# Fitting a nanobody to a YolD-like protein

The target is a YolD-like protein from Oceanobacillus: MSLYVQQEIGFQLMMAHKDNLLIKIEYHKDNNFYMEQGYIDSINYEDRYIKIVNKFGRVDFTKINLENIVKVFLL

The starting nanobody, numbered sequentially along its chain: QVQLQESGGGLVQAGGSLRLSCAASGTTFKPYYMGWYRQAPGKERELVAGISRSEVTFYADSVKSRFTISRDNAKNTVYLQMNSLKPEDTAVYYCAAYFRSPSGPTYWGQGTQVTVSS

Every structure and binding outcome here is a computed prediction, with no laboratory measurement behind it.

## The loops facing the target's helix

The first design changes the binder's V to T at position 56 and T to I at position 57, both in CDR2, and G to S at position 104 in CDR3. It ranks far higher than the start and becomes the parent, the design that further replacements build on.

T56 keeps valine's contacts with target M14 and K18 and adds M15, while position 57 stays marginal. S104 hydrogen-bonds to the backbone of target L74, where glycine had no lasting contact. Elsewhere, binder Y32 gains a bond to target D19, though it and binder S101 lose bonds to the target's backbone. The new hydroxyl at 104 plausibly helps, but its effect is not isolated.

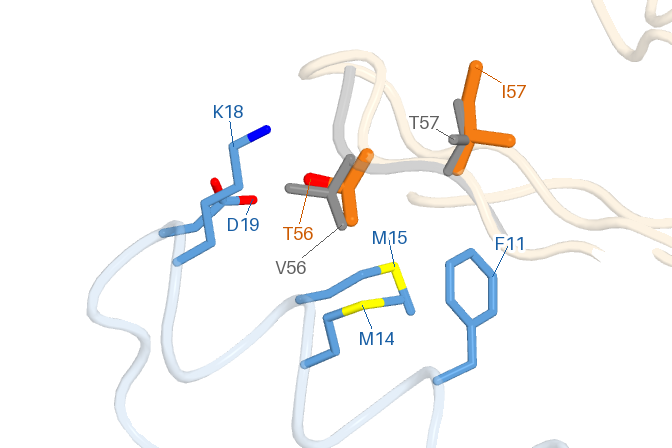
V to T at position 56 and T to I at position 57, old side chains gray and new ones orange, with target M14, M15 and K18 in blue. Throughout, dashed lines are the polar contacts of just the one model drawn; only those that persist from model to model count as bonds in the text.

Next come Y to W at position 33 in CDR1, S to H at position 54 and F to M at position 58. Predicted binding is much weaker, and no reliable complex emerges. The parent's Y33 hydrogen-bonds to target E8 and Q12, and its S54 to target D19. Larger rings may not fit these sites.

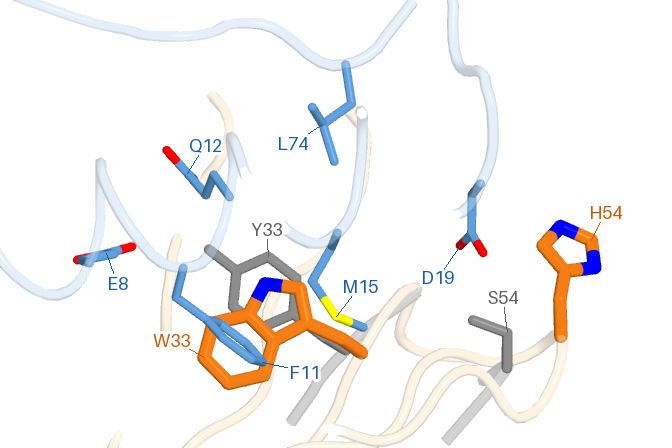
Y to W at position 33 and S to H at position 54, with target E8, Q12 and D19.

Changing I to D at position 51, T to A at position 56 and Y to K at position 98 gives a design far inferior by the score, with an uncertain pose. The parent's I51 grazes target F11 and its Y98 rests on target L74, so both new charges may land beside nonpolar surface.

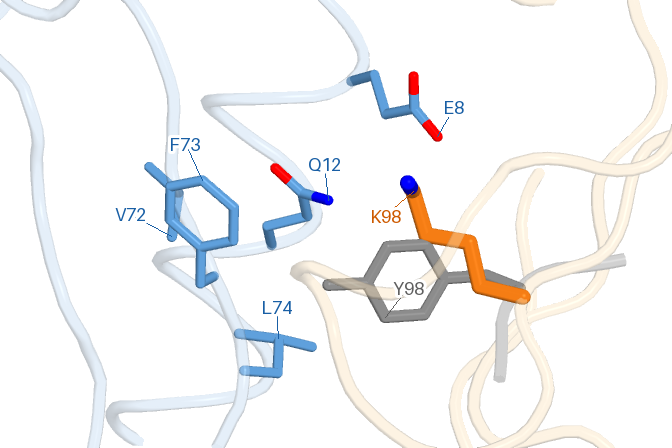
Y to K at position 98, overlaid on the parent's pose, with target E8, Q12 and L74.

Another design takes K to S at position 30, Y to L at position 33 and S to A at position 54. It is predicted to bind more tightly and becomes the new parent.

Position 30 makes no lasting contact either way. L33 gives up tyrosine's hydrogen bonds to target E8 and Q12 but still lies against F11, Q12 and M15, a largely greasy patch that suits leucine. A54 loses serine's bond to target D19, while binder S52 and T56 each gain one. The benefit may come from this rearrangement, though no single replacement can claim it.

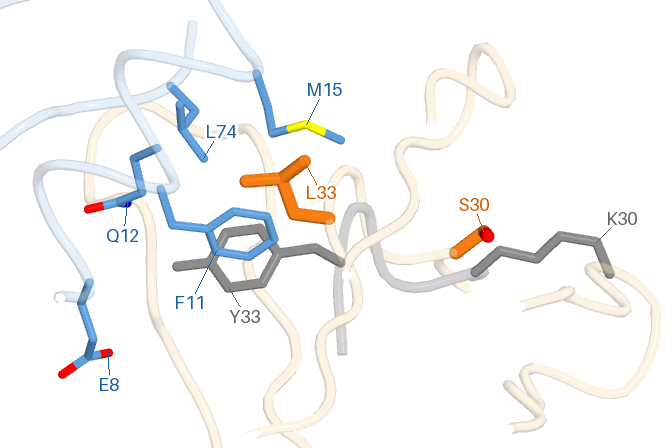
Y to L at position 33 and K to S at position 30, with target F11, Q12 and M15.

## CDR2 and the target's D19

With L to V at position 33, G to F at position 35 and S to R at position 52, the binder ranks far below its parent. Its placement is unreliable, leaving only the old contacts as clues. Phenylalanine adds bulk where G35 brushes target F11, and arginine, despite its complementary charge, may be too long to replace serine's bond to target D19.

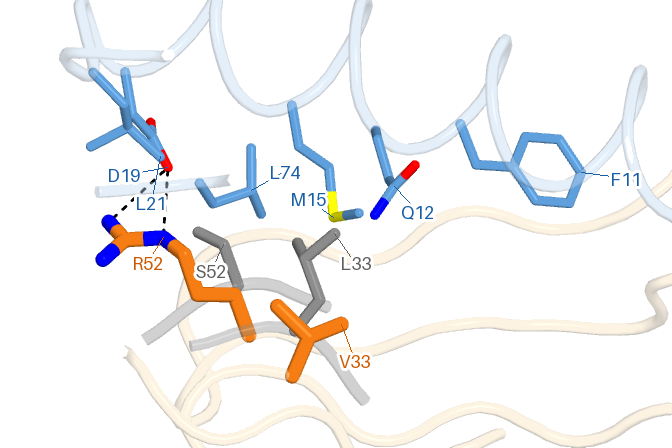
L to V at position 33 and S to R at position 52, with target F11, M15 and D19.

The next replacements are S to Y at position 52, T to I at position 56 and P to I at position 102. The result is far inferior by the score and has no dependable pose. Both CDR2 hydroxyls that bond to target D19 are moved or removed, a likelier cause than losing P102's faint contact with target F73 and L75.

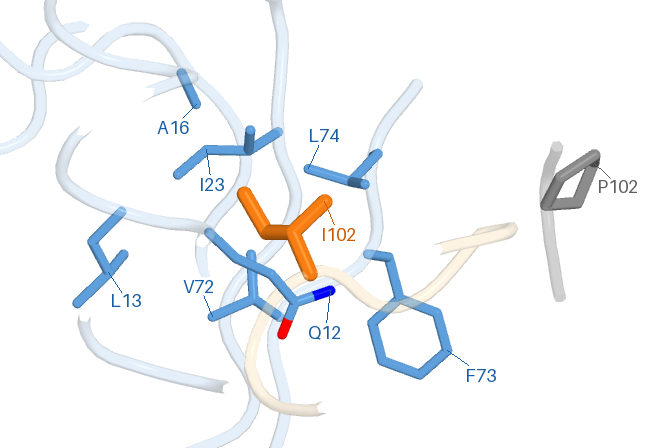
P to I at position 102, overlaid on the parent's pose, with target V72, F73 and L74.

Combining G to Q at position 50, A to W at position 54 and F to L at position 58 gives much weaker predicted binding. The model cannot settle on a complex. The parent's G50 skims target F11 and M15, and its A54 skims D19, so large side chains may crowd the helix. Leucine may also cover target V5 and M14 less well than F58 does.

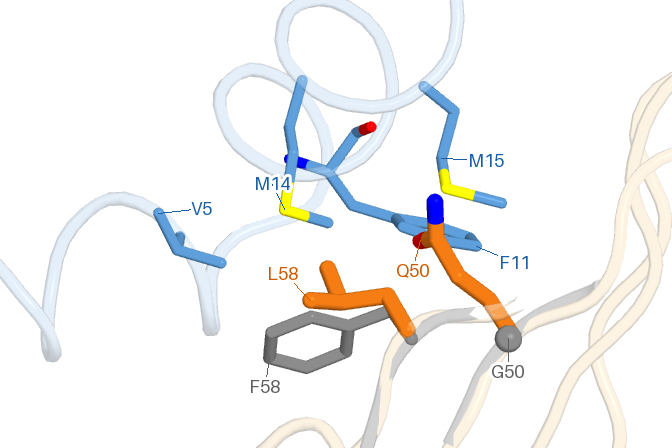
F to L at position 58 and G to Q at position 50, on the parent's pose, with target V5, F11 and M14.

## CDR3 at the target's strand, CDR1 at its helix

Within CDR3, one design changes S to L at position 101, S to Y at position 103 and S to T at position 104. It ranks far lower. L101 keeps the backbone bond to target L74 and adds packing against F73 and L75, but Y103 finds no stable partner. T104 loses serine's contact with target F73 and its bond to L74, perhaps because the extra methyl misplaces the hydroxyl. Binder Y98 also leaves target E8 and F11.

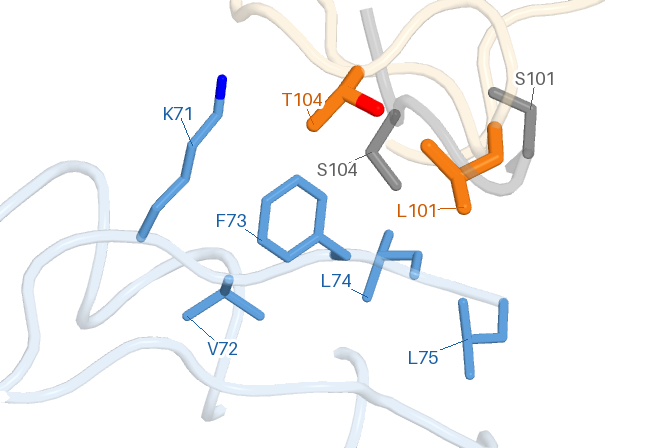
S to L at position 101 and S to T at position 104, with target F73, L74 and L75.

A design with L to Y at position 33, S to G at position 103 and S to N at position 104 is predicted to bind much more weakly. Y33 recovers its bonds to target E8 and Q12, N104 preserves serine's contacts, and G103 gives up only a light touch. Binder Y98, however, again loses target E8 and F11, which may outweigh the gains.

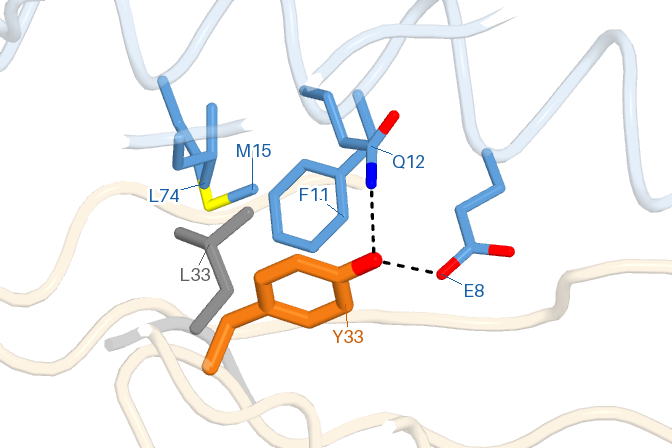
L to Y at position 33, with target E8, F11, Q12 and M15.

Restoring starting residues, L to Y at position 33, A to S at position 54 and S to G at position 104, leaves the binder far inferior by the score. No trustworthy pose shows why. Glycine does lack the hydroxyl that probably ties position 104 to the backbone of target L74.

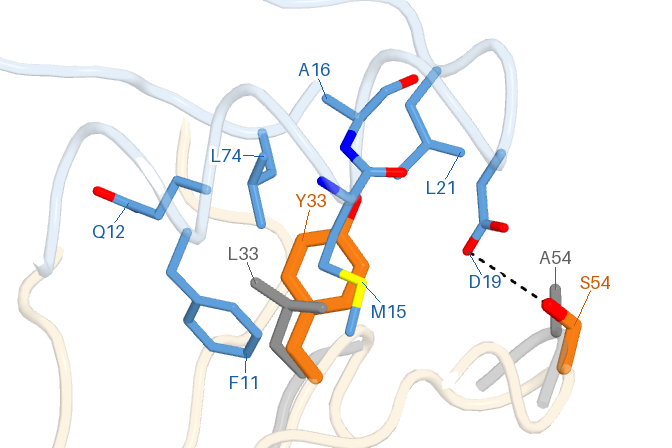
L to Y at position 33 and A to S at position 54, with target F11, M15 and D19.

Then come L to F at position 33, F to H at position 99 and S to V at position 104. This design ranks much lower, and its pose shifts. F33 retains target F11 and M15 but loses Q12, H99 drops a slight contact with target L74, and V104 holds neither F73 nor L74. Binder Y98 loses target E8 too, so the cost may be spread across the interface.

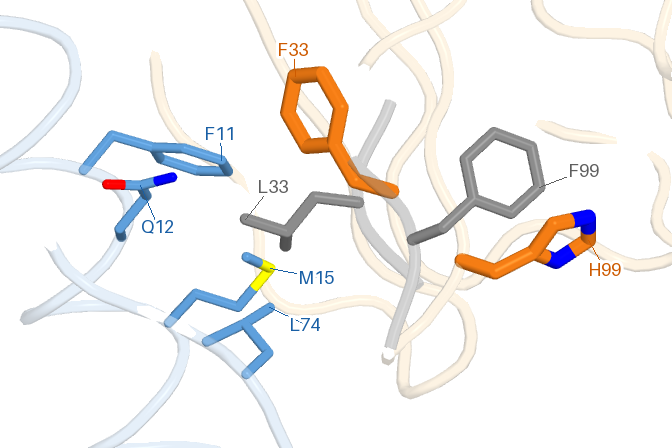
L to F at position 33 and F to H at position 99, with target F11, M15 and L74.

With G to S at position 35, R to T at position 100 and S to D at position 103, predicted binding is far weaker and the complex is poorly defined. The parent's G35 and S103 hardly meet the target, but its R100 lies along target L21 and L74 and bonds to the L75 backbone. Threonine is probably too short to do the same.

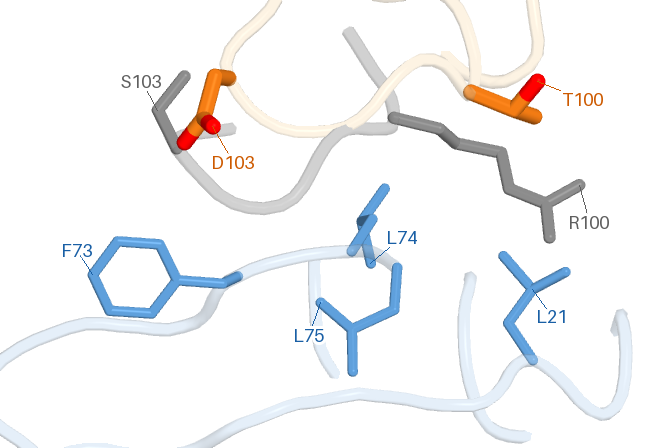
R to T at position 100 and S to D at position 103, with target L21, L74 and L75.

## Aromatic and polar contacts along the helix

Changing T to N at position 56, F to Y at position 58 and P to M at position 102 makes the design inferior by the score. N56 still bonds to target D19 but loses M15, and Y58 keeps target M14 but loses V5. New packing by M102 against target K24 and L75 apparently does not make up for those nonpolar contacts.

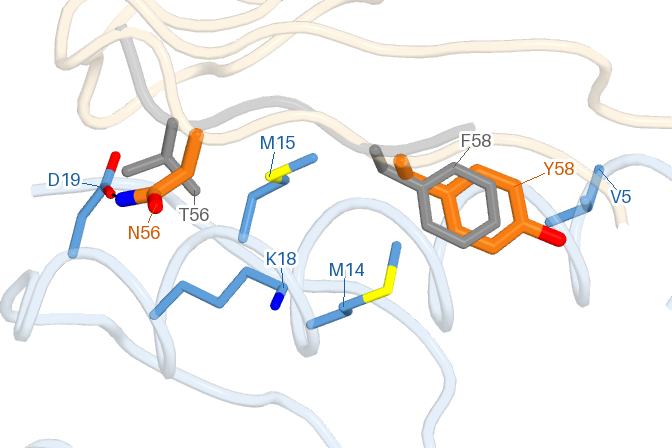
T to N at position 56 and F to Y at position 58, with target V5, M14, M15 and D19.

The next design carries L to V at position 33, Y to K at position 98 and S to H at position 103. It ranks lower. The shorter V33 misses target Q12, and H103 makes no lasting contact. Where Y98 bonded to target E8 and lay against F11 and Q12, K98 rests only on target L74. Lysine forms no salt bridge with E8, despite their opposite charges.

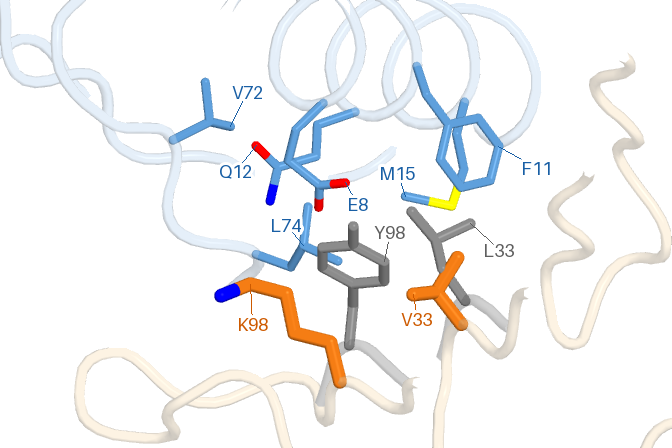
Y to K at position 98 and L to V at position 33, with target E8, Q12 and L74.

After S to T at position 52, R to K at position 100 and S to G at position 104, the nanobody is predicted to bind far more weakly, with no convincing pose. The first two replacements are conservative, but all three parent residues make hydrogen bonds, to target D19, L75 and L74 respectively. Disturbing them together may loosen both loops.

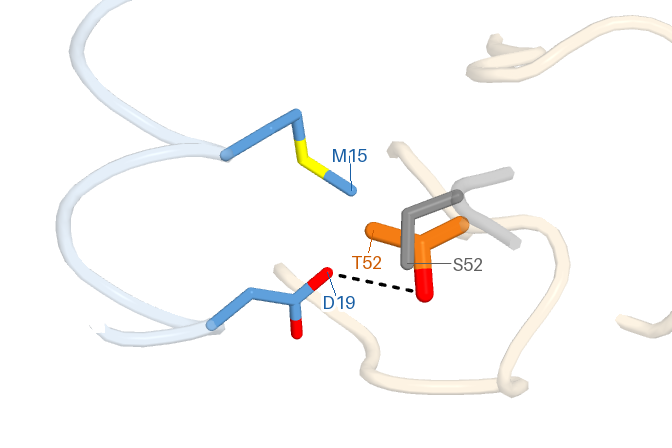
S to T at position 52, with target M15 and D19.

Another combination is Y to I at position 32, F to L at position 58 and S to V at position 101. It is inferior by the score. I32 touches target L74 but forfeits tyrosine's bonds to D19 and the M15 backbone, along with its packing against L21. L58 trades target V5 for M15, and V101 adds target F73 and L75. The extra packing seems a poor exchange for the tyrosine's bonds.

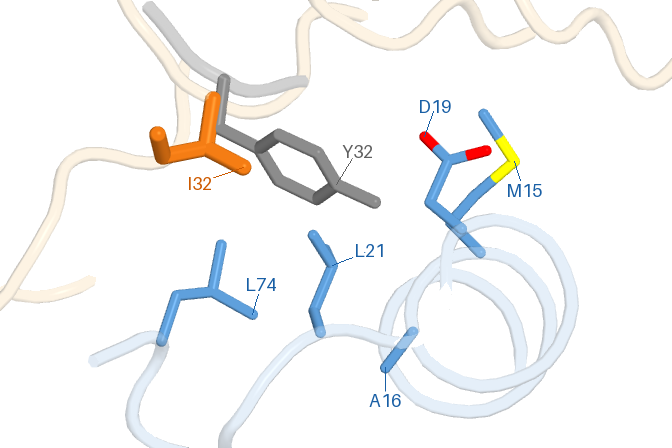
Y to I at position 32, with target M15, D19, L21 and L74.

With G to S at position 35, T to V at position 56 and F to L at position 58, the design ranks far lower. S35 and L58 both settle against target F11. V56 has threonine's shape without its hydroxyl, so it touches target D19 without bonding, and binder Y32 loses D19 as well. Leaving that carboxylate short of partners is a plausible cost.

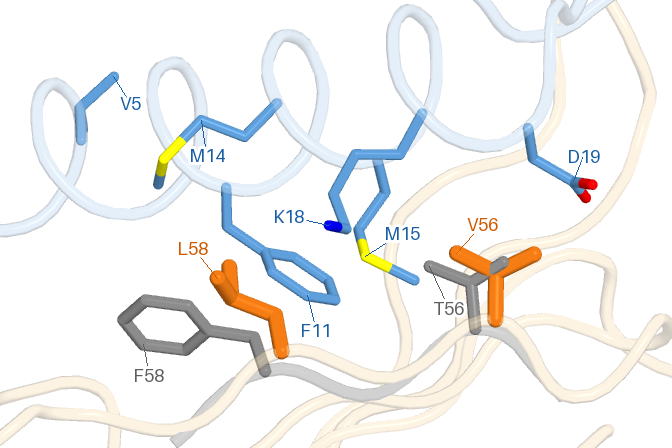
T to V at position 56 and F to L at position 58, with target F11, M15 and D19.

Replacements of L to Y at position 33, E to G at position 55 and S to G at position 103 give much weaker predicted binding. Y33 again bonds to target E8 and Q12, and neither glycine engages the target. Binder Y32 switches from target D19 to L75, while binder R100 loses its bond to L75. These indirect changes, or floppier loops, could explain the drop.

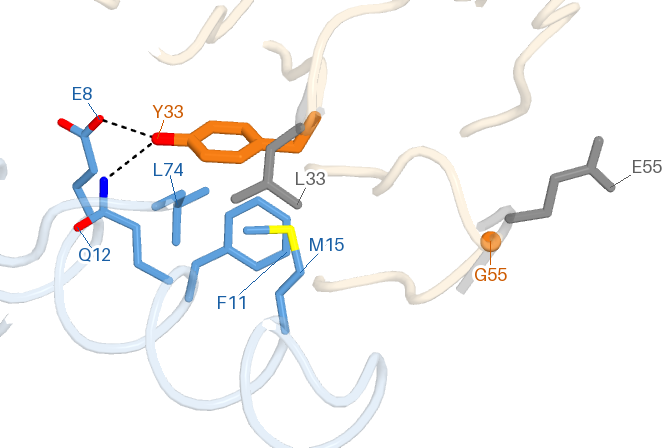
L to Y at position 33 and E to G at position 55, with target E8, Q12 and L74.

A design with G to E at position 50, A to V at position 54 and S to R at position 101 is far inferior by the score and cannot be placed reliably. Glutamate would bring bulk and charge beside target F11 and M15, though the changes near target D19 and L74 may also contribute.

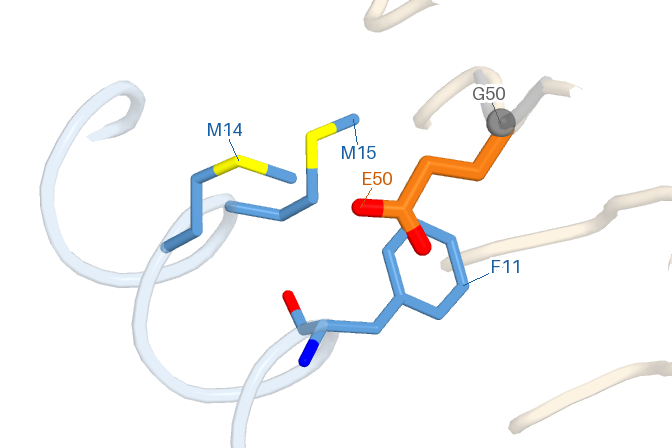
G to E at position 50, overlaid on the parent's pose, with target F11, M14 and M15.

## The whole interface

The best design is the fourth, which ranks far higher than the start and carries S30, L33, A54, T56, I57 and S104: QVQLQESGGGLVQAGGSLRLSCAASGTTFSPYLMGWYRQAPGKERELVAGISRAETIFYADSVKSRFTISRDNAKNTVYLQMNSLKPEDTAVYYCAAYFRSPSSPTYWGQGTQVTVSS

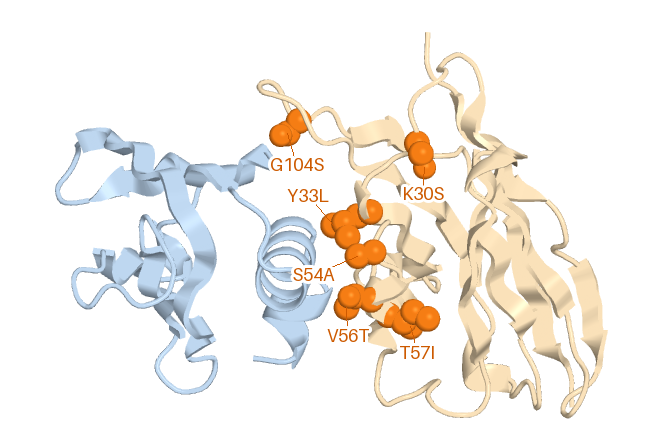
The final complex, target pale blue and binder pale orange, with side chains that differ from the start as orange spheres.

The predictions favor a binder that holds the target's helix and its terminal strand together. On the helix, they favor hydroxyl-bearing residues around target D19, supplied by binder Y32, S52 and T56. The neighboring nonpolar surface takes a leucine at binder position 33, against target F11 and M15, and a phenylalanine at 58, against target V5 and M14. Binder Y98 offers both a ring for target F11 and a hydrogen bond for E8. Framework residues E46, L47 and W108 extend the contact around target Q6 and E8.

Along the strand, the favored CDR3 has a long R100 reaching target L21 and the L75 backbone, and small serines at 101 and 104 bonding to the backbone of target L74.

Because the replacements come in groups, these preferences remain inferences. Taken together, the predictions argue against bulk at binder positions 35, 50, 52 and 54, against new charges beside the nonpolar patches, and against giving up the bonds to target D19 or the strand for extra hydrophobic contact.